The surface covered by this nanobody on the bacterial growth inhibitor PemK combines a helical face, bearing both acidic and nonpolar side chains, with a proline-containing loop and strands that offer aromatic rings and backbone hydrogen bonds. All structures and outcomes described here are computed predictions, and none has been checked by experiment.

The target sequence is: MEHLHQGDILKIDKIVHPVLVASKDFFNSSGEIIGCPIIINSKPGPLHIWMSTENTKGYIHCEKLALLDLSIRGYKKTDSLPISEMINVSDAIQGIFEYI

The starting nanobody is: QVKLEESGGGLVQAGRSLRLSCAASEHLFSFIQMGWFRQAPGKERESVAVIGRSGSSTSYADSVKGRFTISRDNAKKTLYLQMNSLKPEDTAVYYCAANHRKHALRWSWGQGTQVTVSS

Computed backbone of the complex, before any changes:
Amino acid sequence: MEHLHQGDILKIDKIVHPVLVASKDFFNSSGEIIGCPIIINSKPGPLHIWMSTENTKGYIHCEKLALLDLSIRGYKKTDSLPISEMINVSDAIQGIFEYI
Amino acid sequence: QVKLEESGGGLVQAGRSLRLSCAASEHLFSFIQMGWFRQAPGKERESVAVIGRSGSSTSYADSVKGRFTISRDNAKKTLYLQMNSLKPEDTAVYYCAANHRKHALRWSWGQGTQVTVSS
């Protein structure tokens, strides 16, 4: 069983856009992940973070969080987001849930 | 409070260049991303270019690719837009925008600087 790491970029069966694994490795060990879609033809926004890796580019939609059970879906790791960029995603997601 | 101040706009002939500057009130690492947007009369504000915190992750509108370059100078707390080969359709008010890490749900905006490109 392959381990799913924070920052992995996946192509998941029946899901049109690549998915960034936003959840941490410990959370992912169950076979479930929380991910954000990467959408190339969308507009910039405060929660839409542009990224470009070797195989993938587009806007990470940090507000479109989804719990995905990868024990029942086919998937393939296609790329990885560096930690320096993952920090931006984490900051944006935390901004959705911060206390006032 | 985040403050962004644009400068460098003006009237310029088509084919020529301008460089816009945006001075920020705090260190640029406070922002998840920064960008330039523009709004022409009667049109919606549109993204021109966006740069991430690391400075290496950039995106451009198709209409400006190869002509415009976004960059940042952390020491001067300044965002730049180098606009080459200007066209009349680039005429707009240009706005600096930044997404502060502690207010991630919104852009902070400058007041804008007018760029007018004559034929």

Numbering runs sequentially along each chain, not by an antibody scheme. Each candidate adds mutations to the template, the best binder so far.

How does I32R+S57Y fare? Binder I32, in CDR1, rests against target I49, N88, D91 and A92, while S57, in CDR2, hydrogen-bonds to the backbone of target W50.

The candidate scores below the template and is dropped. It has no reliable modelled pose, so contacts cannot explain the loss, and neither mutation can be singled out.

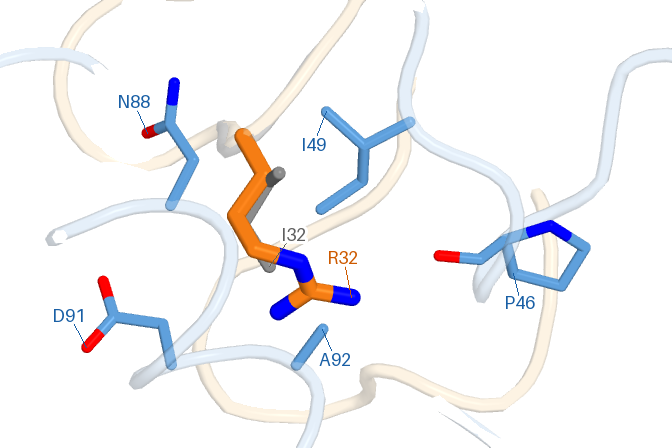
I32R is laid onto the template's pose near target I49, N88, D91 and A92, with the old side chain gray, the new one orange and target residues blue. Throughout, dashed lines are the polar contacts of just the one model drawn; the description keeps to bonds found in a majority of the models.

What follows from I32T+S54I+L105I? Binder I32 sits against the helical face, S54 in CDR2 hydrogen-bonds to target E85, and L105 in CDR3 contacts target L47, G95 and I96.

Predicted binding is reduced, and the template stays. The binder's placement is uncertain. Isoleucine cannot supply serine's side-chain hydrogen bond, but any of the mutations could be responsible.

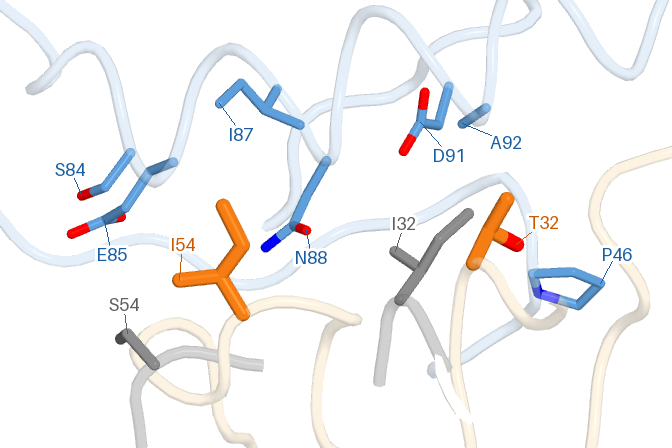
I32T and S54I are shown with target E85, N88, D91 and A92.

What does I32L do alone, at the position touching target I49, N88, D91 and A92?

It is inferior by the score and is discarded. No dependable pose emerges. Since leucine matches isoleucine in size and nonpolar character, side-chain shape probably matters here.

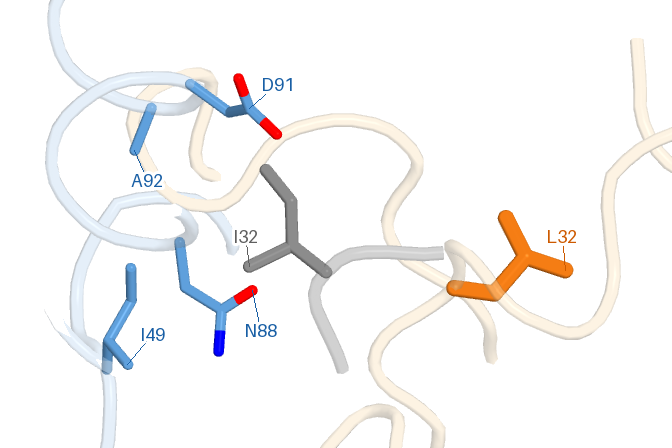
I32L is overlaid on the template's pose beside target I49, N88, D91 and A92.

What is the effect of F29S, at a CDR1 position with no lasting target contact?

It brings a predicted gain and enters the template. The serine makes no steady contact either, and binder S57 loses its hydrogen bond to target W50. The contacts do not explain the improvement.

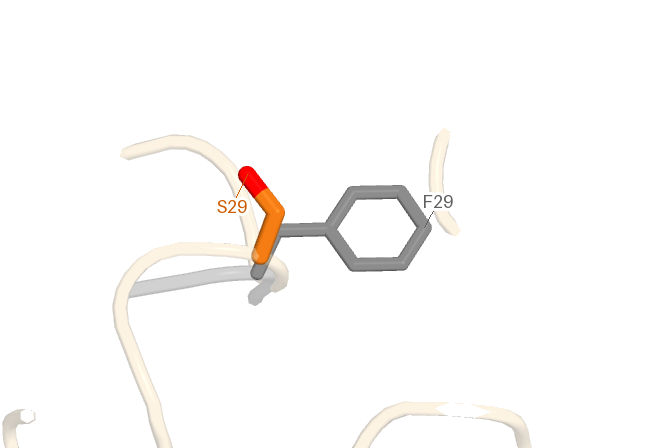
F29S is shown with no target residue near enough to draw.

How does S59N compare, given that this CDR2 serine lies against target W50 and hydrogen-bonds to target Y59?

It scores above the template and is kept. Asparagine retains both interactions, and its longer amide side chain may meet these aromatic residues with better geometry.

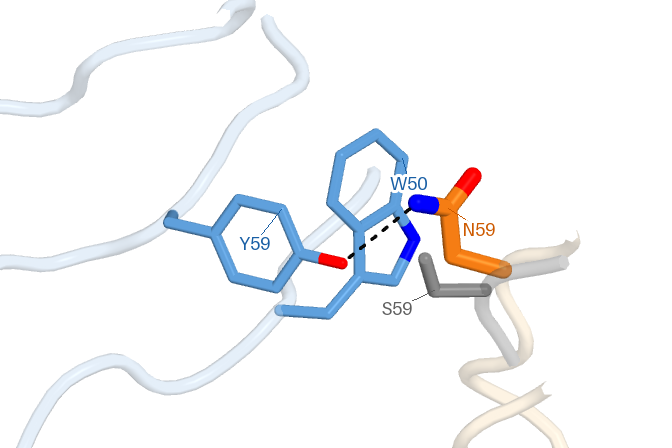
S59N appears beside target W50 and Y59.

What happens with L105R, where the CDR3 leucine nestles against target L47, G95 and I96?

The predicted loss is large, so leucine stays. Arginine only grazes target P46, L47 and G95, although binder S57 regains its bond to the target W50 backbone. A charged side chain probably suits this nonpolar patch poorly.

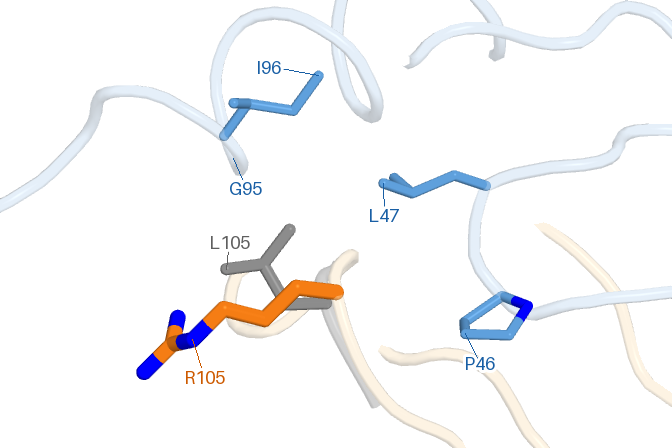
L105R is shown with target P46, L47, G95 and I96.

What comes of N99M, at a CDR3 position resting on target P46?

Predicted binding is sharply reduced, and the mutation is rejected. Methionine reaches target I49 as well as P46, while binder Q33 trades its hydrogen bonds to the target backbone at G45 and P46 for bonding at W50. The longer side chain may disturb how Q33 meets the loop.

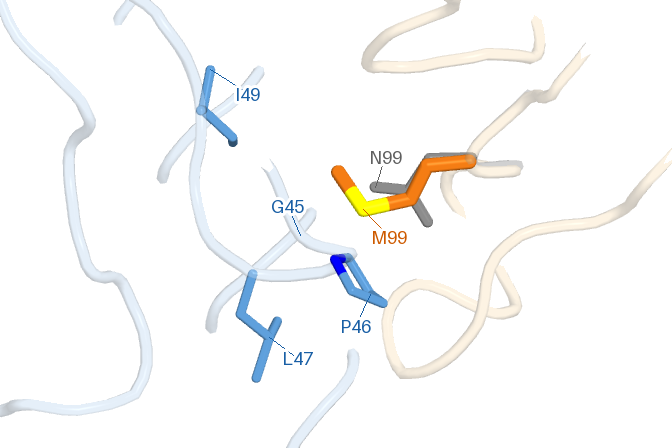
N99M is drawn among target G45, P46, L47 and I49.

How does R106E fare, reversing the charge of a CDR3 residue that just brushes target P46?

Predicted binding is essentially unchanged, and the template keeps arginine. Glutamate is equally peripheral, which suggests that charge matters little here.

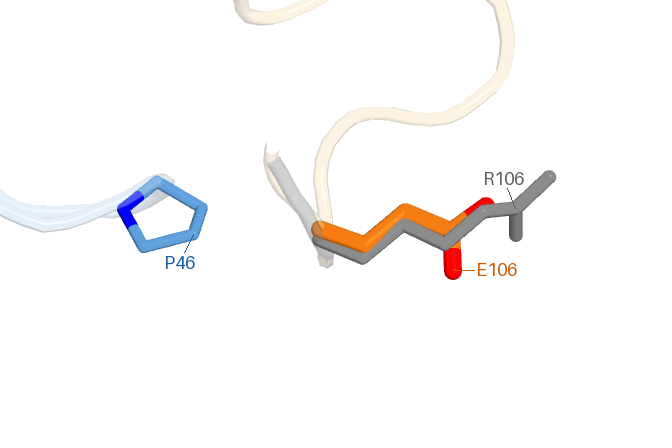
R106E appears with target P46.

What does R53I+S57A do in CDR2? Binder R53 contacts and hydrogen-bonds to target N88 and forms a salt bridge with target D91, while binder S57 now only skims target W50, S52 and E85.

The pair is expected to enhance affinity and joins the template. Binder I53 lightly touches target N88, and A57 skims target W50, M51 and S52. Binder R101 gains a hydrogen bond to target N88 while losing its packing against D91. That rearrangement may compensate for the lost salt bridge, but neither mutation can be credited alone.

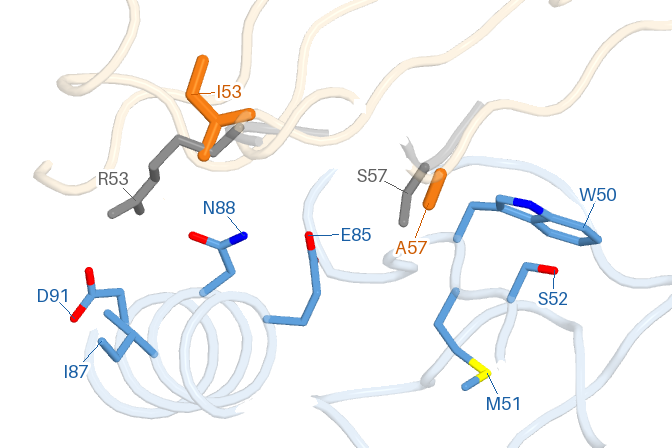
R53I and S57A are shown with target W50, M51, S52, N88 and D91.

How does I32Y+A57M+K102H compare? Binder I32 still contacts target I49, N88, D91 and A92, A57 skims the target strand, and K102 in CDR3 grazes target E98.

This candidate is inferior by the score and is set aside. Tyrosine hydrogen-bonds to the target P46 backbone but loses D91, methionine lies against target M51, S52 and E85, and histidine remains peripheral. Binder Q33 exchanges its backbone partner, target P46, for H48 and W50, and binder R101 again presses against target D91. The added bulk may shift the fit, though the cause is not isolated.

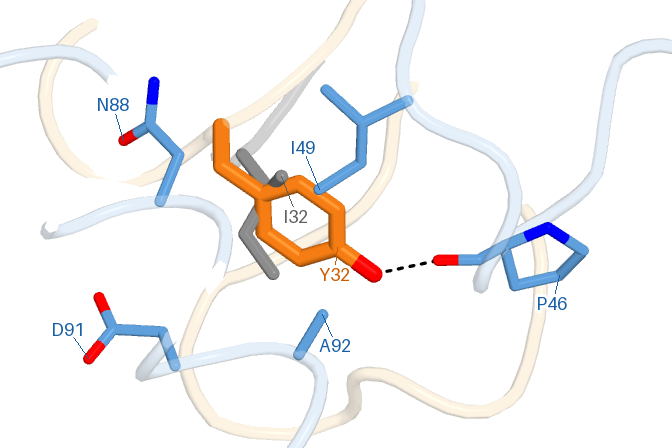
I32Y is drawn with target P46, I49, N88, D91 and A92.

What follows from I53V, which shortens a CDR2 side chain in marginal contact with target N88?

It scores about level with the template, which stays. Valine touches N88 just as lightly, so the extra carbon of isoleucine seems to contribute little.

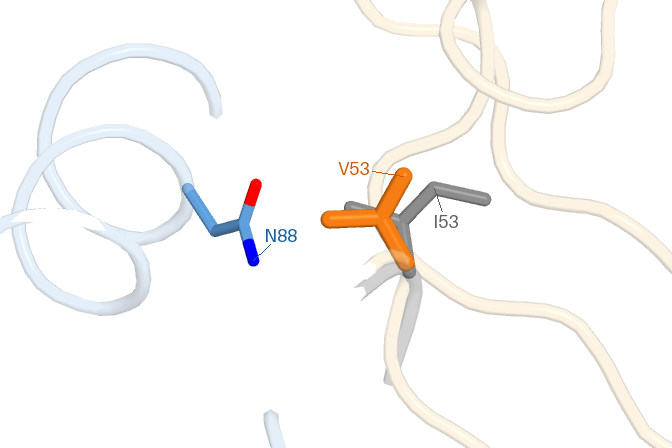
I53V appears beside target N88.

What is the effect of G52N, at a CDR2 glycine with no steady target contact?

Predicted binding is improved, and the mutation is carried forward. The new asparagine hydrogen-bonds to target E85. Pairing an amide donor with that carboxylate is the likely source of the gain.

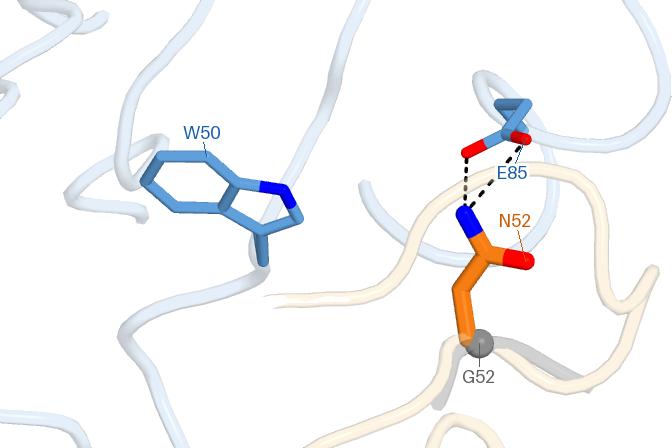
G52N is shown with target W50 and E85.

How does R106E behave in this updated template, where the arginine still grazes target P46?

Again there is no clear predicted gain or loss, and arginine is retained. Glutamate makes the same faint contact, consistent with a position at the rim of the interface.

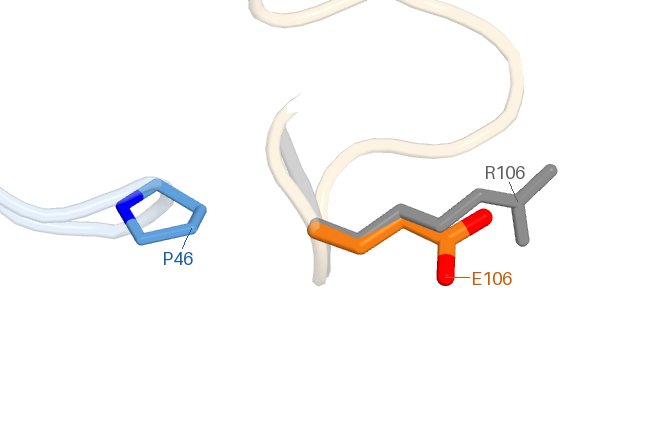
R106E is drawn next to target P46.

What comes of I53N+N99V+A104V? Binder I53 now lacks a steady contact, while in CDR3 N99 rests on target P46 and A104 on target A92.

The candidate is superior by the score and becomes the template. Binder N53 lies against target N88, V99 keeps target P46, and V104 spans target L47, A92 and G95. Binder Q33 adds a bond to the target H48 backbone, and A57 settles against target W50. Meanwhile, binder I32 loses target I49 and D91, and L105 loses target G95. Compact valines may fill nonpolar space without the disruption seen with methionine at 99, but individual contributions are unresolved.

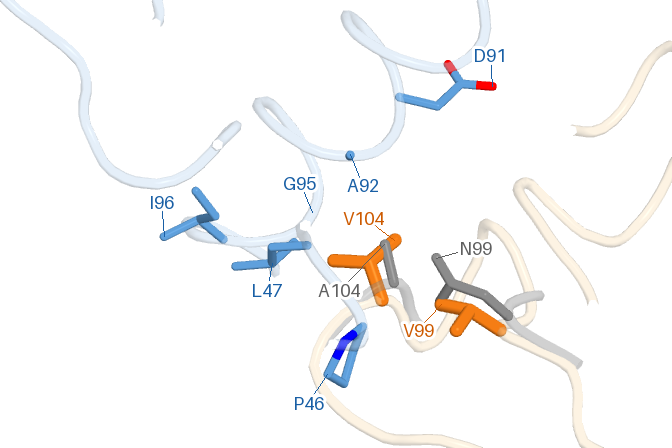
A104V and N99V are shown with target P46, L47, A92 and G95.

What happens with S56L+H103G? Binder S56 in CDR2 hydrogen-bonds to target E85, whereas H103 in CDR3 has no lasting target contact.

The pair is expected to reduce affinity greatly and is dropped. Neither new residue holds a target contact. Binder V104 loses target L47, A92 and G95, although binder L105 regains G95 and the I32 backbone bonds to target N88. Leucine cannot replace the serine's hydrogen bond, and glycine may loosen CDR3; either or both could explain the loss.

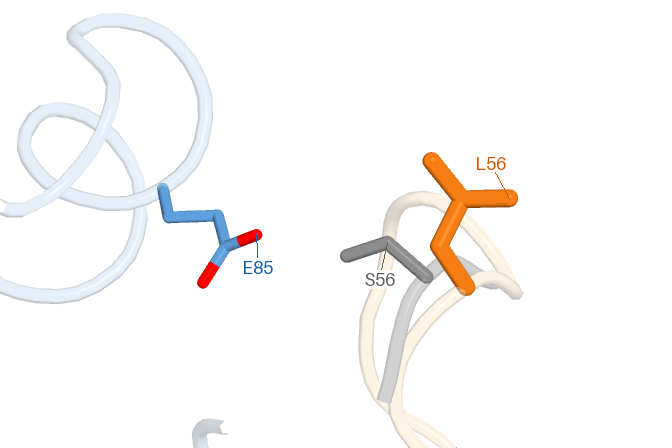
S56L appears with target E85.

What does H103F do alone, replacing the same CDR3 histidine that makes no steady contact?

Predicted binding is about the same, so the template stands. Phenylalanine also finds no lasting partner. Histidine itself thus seems dispensable, though whether glycine is tolerated remains open.

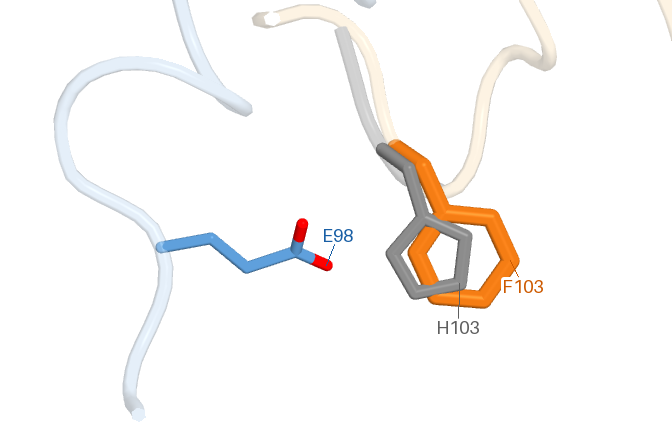
H103F is shown with target E98.

The best design carries F29S+G52N+R53N+S57A+S59N+N99V+A104V. It scores far above the start, and its interface is modelled with confidence.

Its sequence is: QVKLEESGGGLVQAGRSLRLSCAASEHLSSFIQMGWFRQAPGKERESVAVINNSGSATNYADSVKGRFTISRDNAKKTLYLQMNSLKPEDTAVYYCAAVHRKHVLRWSWGQGTQVTVSS

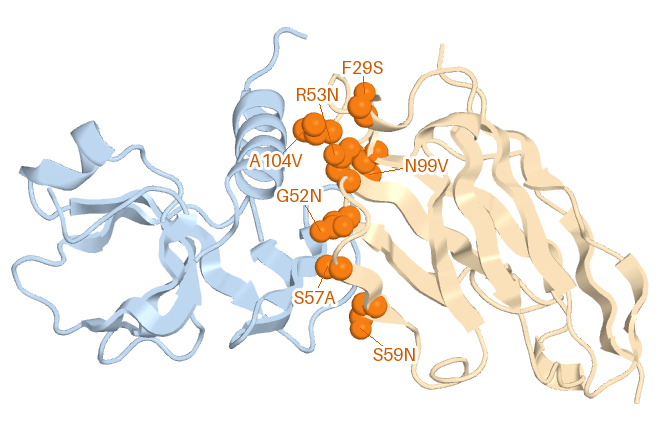
The whole final complex is shown with the target pale blue, the binder pale orange and the side chains that differ from the start as orange spheres.

On PemK's helical face, the predictions favor small hydrogen-bond donors around target E85, supplied by binder N52, S54 and S56. Binder I32 covers target N88 and A92, while R101 bonds to target N88 and pairs with D91. Arginine at binder position 53 appears unnecessary.

Along the strands, the favored binder has a backbone bond from T58 to target W50, a small A57 beside it, and an amide at position 59 against target W50 and Y59. At the loop, binder Q33 bonds to the target backbone, while V99 and W107 cover target P46. Nonpolar binder V104 and L105 occupy the patch formed by target L47, A92, G95 and I96.

The predictions argue against arginine at binder position 105, a long methionine at 99, and replacing I32, even with leucine. Removing a donor to target E85 also looks risky, although it occurs only alongside other mutations. Overall, they favor compact nonpolar side chains and well-placed polar groups over added bulk.